Side-chain swaps in a minibinder against eIF5A

The target was eukaryotic translation initiation factor 5A (eIF5A), from Deuterostomia.

Target sequence: MPRKTRASKKPAAAEVGDVINISDDFDLGDSGASKTFPLQCSSLRKGGHVMLKGQPCKIVEMSTSQPGKHGHAKVHIVGMDIFSGKKYEDICPSSHSMSVPHVKREDYQVIGVWDEYVNLLDNKGVSRSDVRLPEGELGKEICTRFEADEEIVVTLMTAMDQEMICGLKKLPK

Starting binder sequence: DSIIRILAKIYEYLKKKGMLRIYRELLRYIKKRGIDNYIKNIRKFIRRNLDREFEEFLDAIEKEQ

Predicted starting complex, target first:
């Protein structure tokens, strides 16, 4: 959603980076659902994230070209949706701002497996009962290890009001 | 959600004791009996499988309800 040529108020609302990942819990409130922040296309990096076609994606390929002396540099971005795994692509001028999703990964202990859901416990003693068991091999491994009396830690990924268990960690001793 | 909060506290307690196998047995016991009256079922399991110290722990948790 480009905000054409406004004086930029890029949404950093305060666009002076006072909001820049002040990391610790200052991004609350969703000041109007700011689940993303703007970044120049030229500042994107492979392995980072970007919104493509409305979906939060991990950048898997990037290339830049500059057609001639008078052309503006263009960046070709290929990303994989971090939840669905679908591939998306876009081409944008290098100076153009793109939306970058806030992506959070947190670890939780698994304290129950019930049909298609898991119960998770964080390090502050707060539990959740509404998280789906992931499909495929990851979900099977979680079930197998939980029944084998192993301490299970999973990583929950959240972005754009979506969440998914995306990994299983080796237990610390 | 009340049952999950209680189970989380029991999990942490049994984890400290190195007894997570017992926690999984408790879950299987509760699943078999249904979650209605889960406090009674948890207390019954504790009486049969654990000691008085754990009963006192459960009493403390119940007071928080």

No experiments stand behind these structures or binding outcomes; all are computed predictions.

Trial 1. We begin with K15N and Y23W, which together ranked worse than the starting design, our initial reference. The binder's K15 had hydrogen-bonded to target Q109 and formed a salt bridge with E151, while its Y23 lay against target I111 and hydrogen-bonded to that residue's backbone. The variant could not be placed reliably on the target. Lost charge or added bulk might have been responsible, and both swaps were dropped.

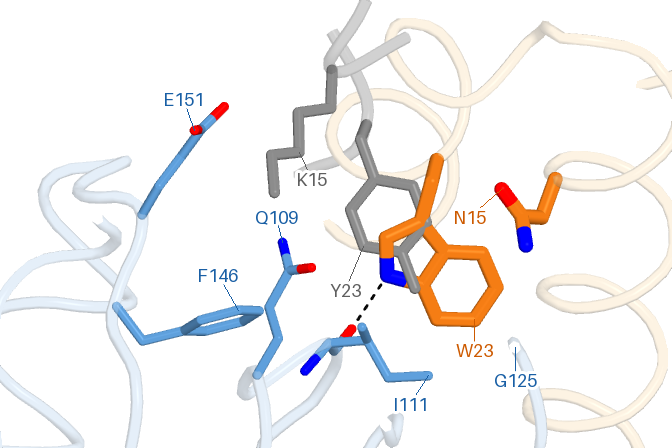
Y23W and K15N near target Q109, I111 and E151, with old side chains in gray, new ones in orange and target residues in blue. Dashes in these pictures mark polar contacts in a single prediction; the description keeps to bonds found in a majority of the models.

Trial 2. E12I, in the binder's first helix, was predicted to improve binding. Glutamate and isoleucine both rested on target L121, so the partner stayed the same. A branched hydrocarbon was probably a better neighbor for that leucine than a charged side chain. This design became the reference.

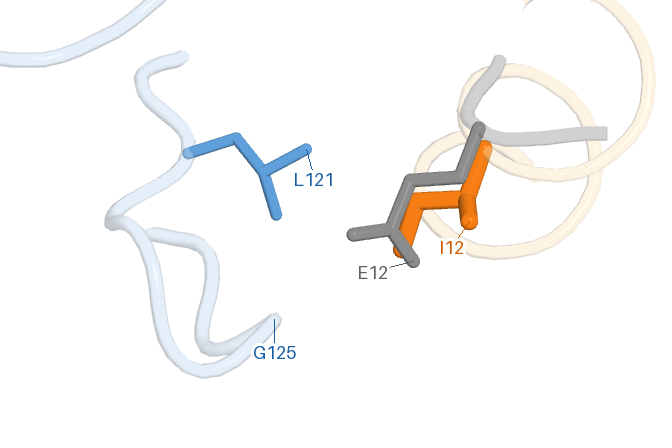
E12I beside target L121 and G125.

Trial 3. Y23W, now on its own, ranked far worse. In the binder's second helix, tyrosine had supplied both a ring to cover target I111 and a hydrogen bond to its backbone. With tryptophan, no dependable binding arrangement emerged. The larger ring, lacking a hydroxyl, presumably could not do both jobs, and Y23 stayed.

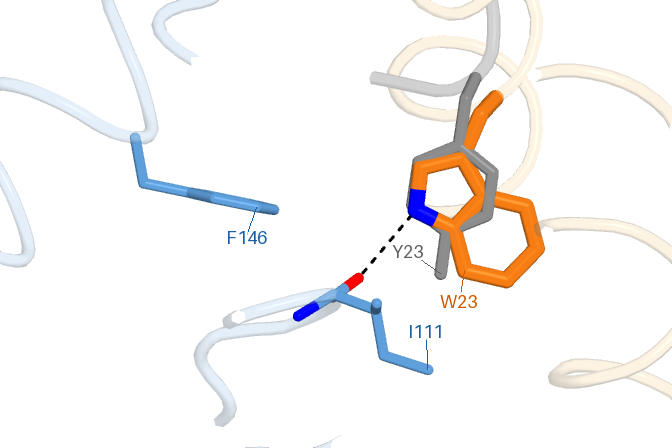
Y23W with target I111 and F146.

Trial 4. R24V was predicted to be severely damaging. The binder's arginine had hydrogen-bonded to the backbones of target F146 and E150, leaned on F146 and D149, and formed a salt bridge with D149. Valine has neither the reach nor the charge for that acidic stretch, which may explain why the modelled complex became uncertain. The reference kept R24.

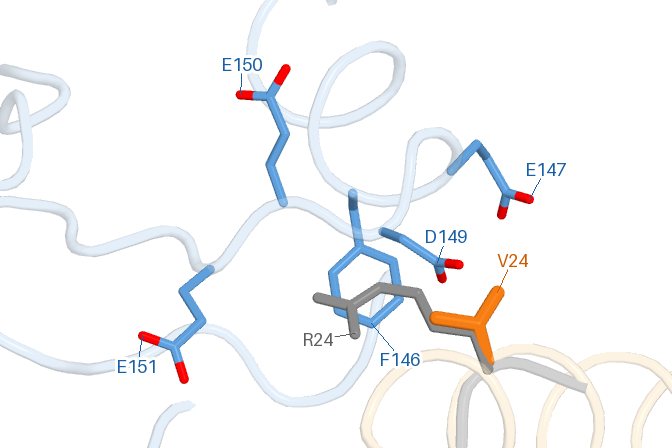
R24V, laid onto the earlier design's pose, near target F146, D149 and E150.

Trial 5. A8M was expected to reduce affinity sharply and was discarded. In the reference, this alanine on the binder's first helix only grazed target I111, L121 and S127. That might look like a gap to fill, yet methionine left the binder without a reliable placement. The space may have been too shallow for a long side chain.

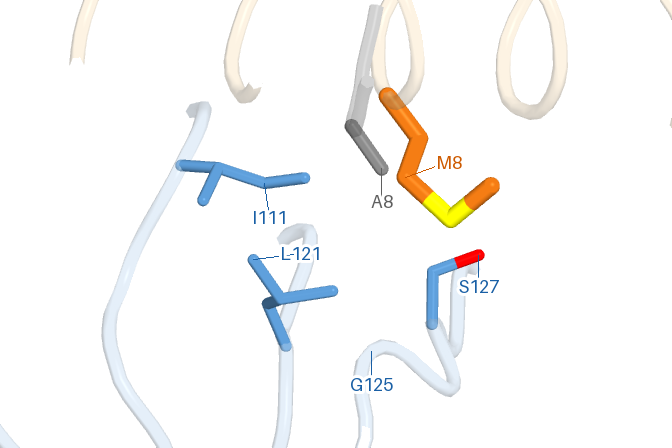
A8M facing target I111, L121 and S127.

Trial 6. The pair R21K and Y23E ranked far worse, and neither was kept. The binder's R21 had only brushed target D149, and lysine preserved its charge. Glutamate, however, replaced the ring on target I111 with an acid. That made position 23 the likelier culprit, although the swaps came together and no trustworthy complex was available to inspect.

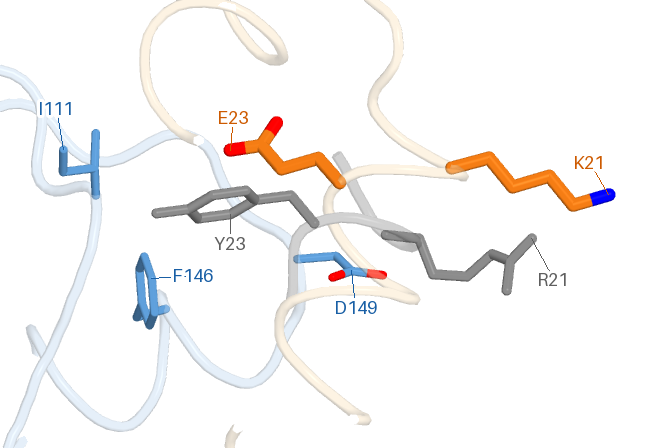
Y23E and R21K, laid onto the earlier design's pose, with target I111, F146 and D149.

Trial 7. E25D was predicted to be advantageous, and it entered the reference. Neither acid at this position in the binder's second helix made lasting contact with the target, so the contacts did not explain the gain.

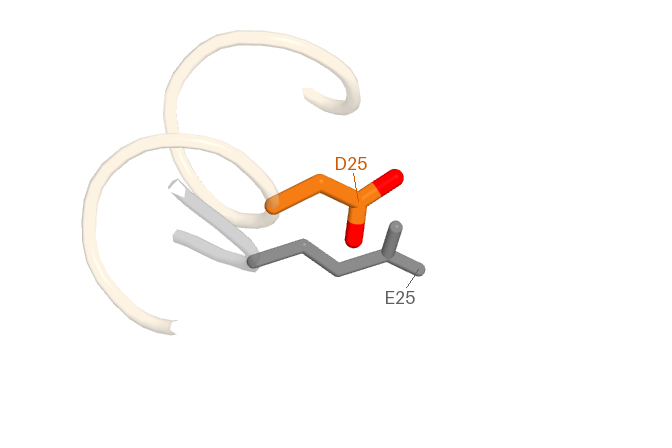
E25D, with no target residue close enough to be drawn.

Trial 8. Together, I3M and L27F were expected to enhance affinity, giving a new reference. Binder M3 reached target W114, which isoleucine had not steadily touched. Binder F27 kept leucine's contacts with target W114 and F146 and extended to G112 and V113. Elsewhere, binder R28 gained a salt bridge with target E147, while R24 lost its contacts with F146 and its salt bridge with D149. Fuller coverage around W114 plausibly outweighed those losses, though neither swap alone could be credited.

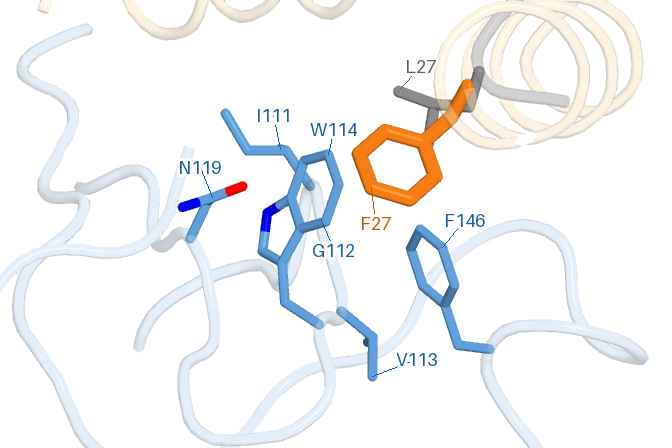
L27F among target G112, V113, W114 and F146.

Trial 9. Adding a hydroxyl with F27Y was predicted to impair binding. The tyrosine still lay on target G112, W114 and F146, but traded close packing on V113 for a hydrogen bond to its backbone. Binder R24 also recovered its contacts with target F146. The new hydrogen bonds did not yield a better design, perhaps because burying the hydroxyl cost more than it returned. F27 was retained.

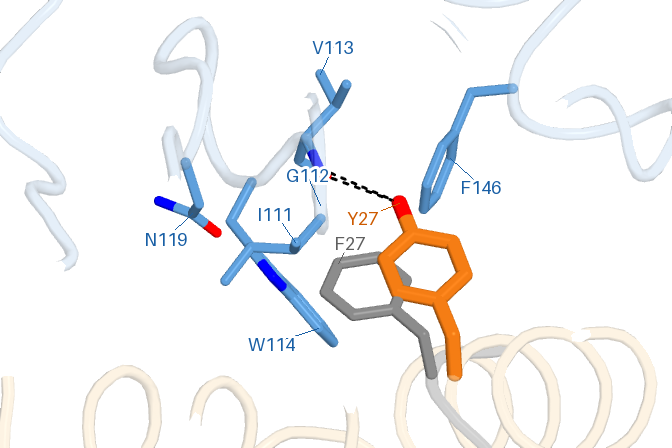
F27Y with target G112, V113, W114 and F146.

Trial 10. M3F, I6T and F27L ranked worse as a set and were not adopted. Binder position 3 still touched target W114, and position 6 remained without a steady partner, but leucine at 27 held only target F146. The binder's R24 regained its F146 contacts and D149 salt bridge, while R28 lost its salt bridge to E147 and K31 its hydrogen bond to the V113 backbone. Thinner coverage at 27 was a plausible cause, though not an isolated one.

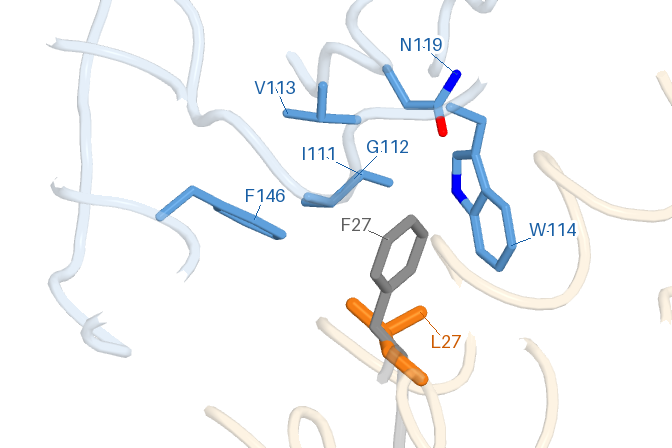
F27L near target G112, V113, W114 and F146.

Trial 11. Y23W, tried in the updated reference, was again predicted to be highly damaging. Tyrosine's packing and backbone hydrogen bond at target I111 gave way to an unresolved binding mode. The changes adopted since trial 3 had apparently made tryptophan no easier to accommodate, and Y23 remained.

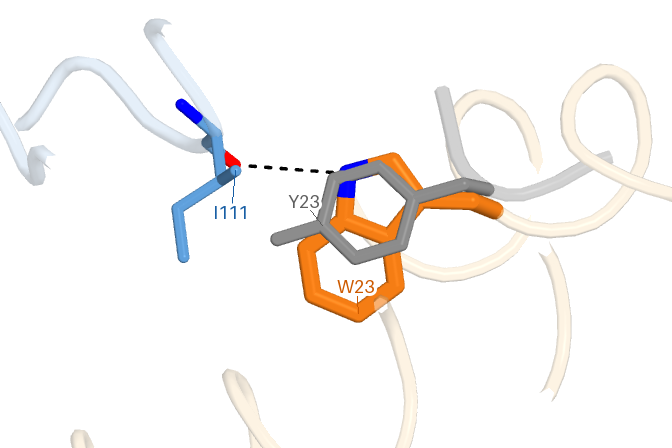
Y23W next to target I111.

Trial 12. K31T was expected to reduce affinity, so the reference stood. Lysine, late in the binder's second helix, had lain along target W114 and hydrogen-bonded to the backbone of V113. Threonine kept the W114 contact but lost the hydrogen bond, probably because it was too short to reach.

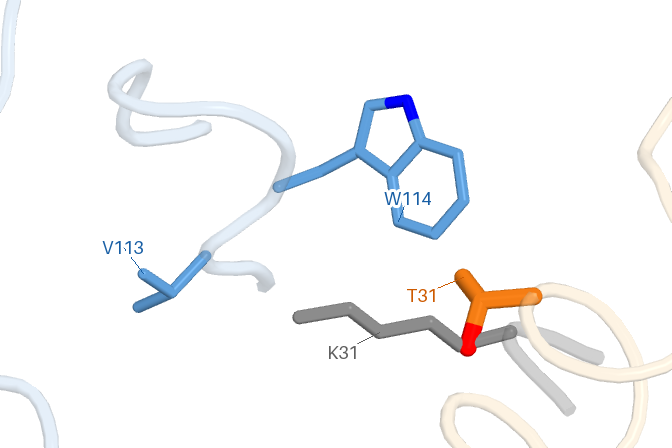
K31T beside target V113 and W114.

Trial 13. The combination of I12T, Y23I and F27Y ranked far worse and was set aside. It altered the binder residues covering target L121, I111 and the W114 patch all at once, and the binder's placement became unreliable. F27Y alone had been less harmful, suggesting that losing the tyrosine at 23, adding polarity at 12, or both deepened the damage.

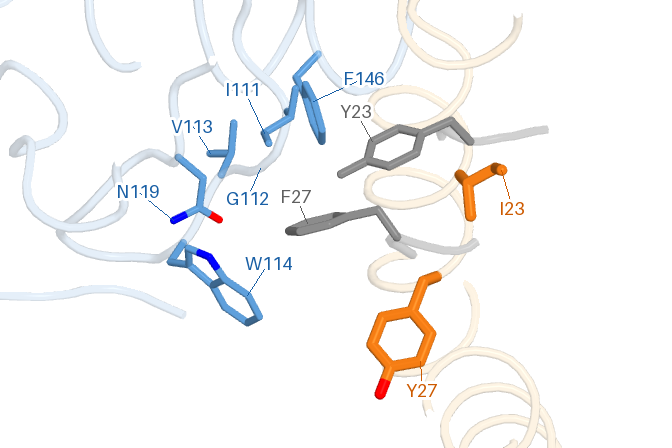
F27Y and Y23I, laid onto the earlier design's pose, with target I111, V113, W114 and F146.

Trial 14. R5D, K16S and L20I were jointly predicted to improve binding, and all were carried forward. Binder D5 hydrogen-bonded to target S127, which arginine had scarcely reached. Position 16 had no steady partner before or after, and I20 stayed on target E151 while giving up leucine's contact with E150. Binder Y11 gained a hydrogen bond to E151, and R24 recovered its contacts with F146, although R28 lost its salt bridge to E147. The added hydrogen bonds may have helped, but the gain belonged to the set.

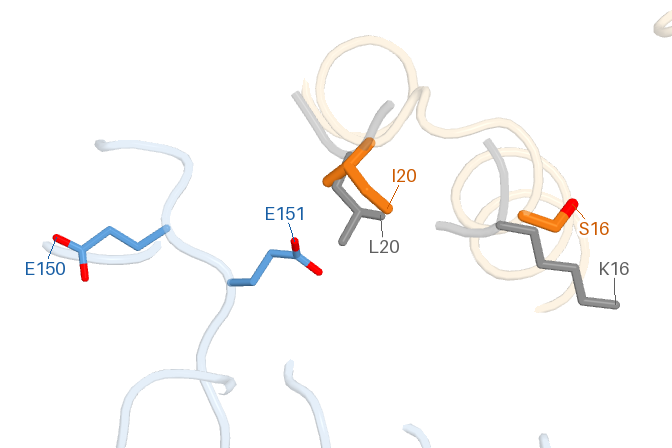
L20I and K16S with target E150 and E151.

Trial 15. Y23Q with F27Y was predicted to impair binding greatly, and the reference was unchanged. Glutamine can form hydrogen bonds but has no ring to lay on target I111, and the tyrosine at 27 brought a hydroxyl back to the W114 patch. No convincing complex resulted. This hinted that polarity alone could not replace Y23, with the caveat that F27Y had been unfavorable by itself.

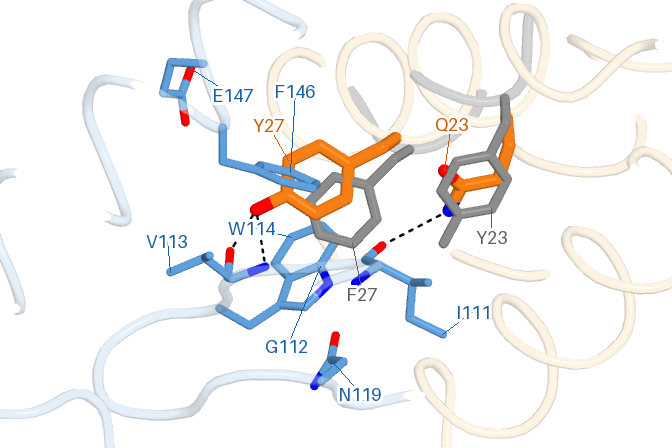
F27Y and Y23Q near target I111, V113, W114 and F146.

Trial 16. Y23V and R24K together ranked far worse, so both were dropped. Valine could not reproduce tyrosine's hydrogen bond to target I111. Lysine kept a positive charge for target D149, but lacked the broad guanidinium group with which arginine could also engage the F146 and E150 backbones. With the binding arrangement uncertain, the two effects could not be separated.

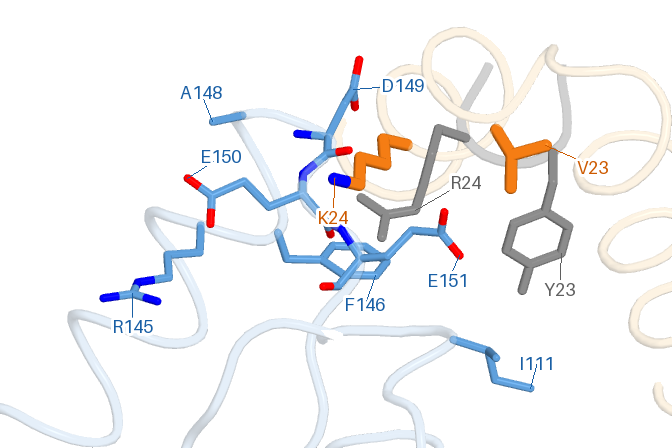
R24K and Y23V, laid onto the earlier design's pose, with target I111, F146, D149 and E150.

Trial 17. A large drop in affinity was expected from F27M, which was not kept. Phenylalanine had spanned target G112, V113, W114 and F146, whereas methionine held only W114. New contacts from binder I4 to target I111 and from binder K31 to target E147 did not compensate. The patch seemed to need a broad, flat ring more than mere hydrophobicity.

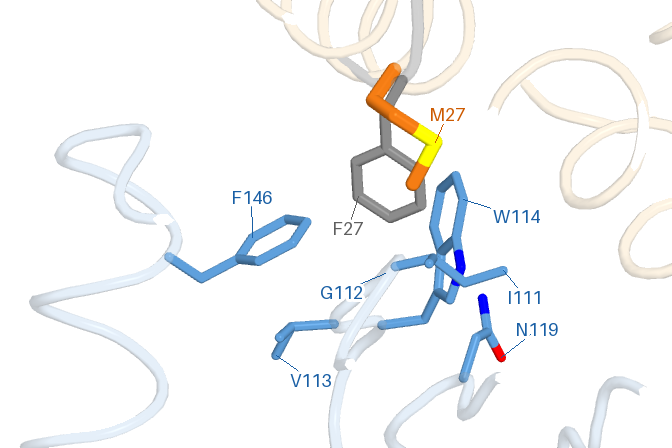
F27M among target G112, V113, W114 and F146.

Trial 18. K15V was predicted to be very damaging and was rejected. Lysine's hydrogen bond to target Q109 and salt bridge with E151 disappeared, leaving valine just skimming E151. Binder Y11 also lost its hydrogen bonds to those residues, and binder I35 left target W114, although R28 regained its salt bridge with E147. The lysine thus appeared to support a polar network extending beyond its own contacts.

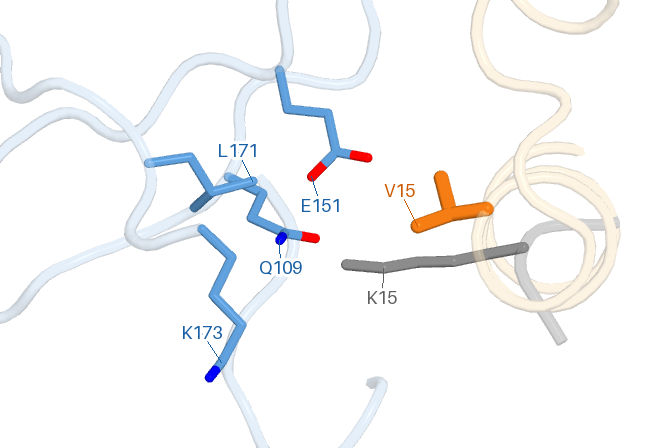
K15V near target Q109 and E151.

The best design overall was the reference from trial 14, carrying I3M, R5D, E12I, K16S, L20I, E25D and L27F. It ranked far better than the start, and its interface was predicted with confidence.

Final binder sequence: DSMIDILAKIYIYLKSKGMIRIYRDLFRYIKKRGIDNYIKNIRKFIRRNLDREFEEFLDAIEKEQ

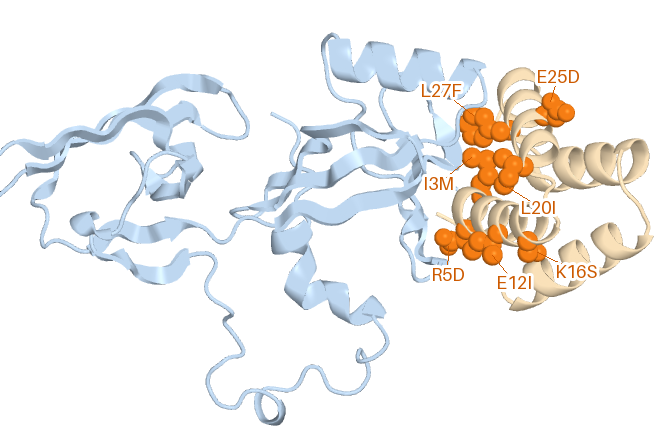
The final complex, with the target in pale blue, the binder in pale orange and side chains that differ from the start as orange spheres.

So what did this target want from a binder? The predictions favored close cover of its exposed nonpolar residues. That meant phenylalanine at binder position 27, spanning target G112, V113, W114 and F146, with binder M3 and I35 also on W114. It meant tyrosine at 23, combining packing and a backbone hydrogen bond at target I111, along with isoleucine at 12 on target L121 and a small residue at 8.

Around that core, the predictions favored long, positively charged binder side chains: K15 for target Q109 and E151, R24 for D149 and the F146 and E150 backbones, and K31 for the V113 backbone. In the final model, binder R21 and R28 also paired with target D149, Y11 bridged the nonpolar and polar patches, and D5 engaged target S127, though these roles were never tested singly.

The predictions argued against extra bulk at binder position 8, short side chains at 15, 24 or 31, and tyrosine or methionine at 27. Above all they favored keeping Y23, since every variant that replaced it, alone or in combination, ranked worse.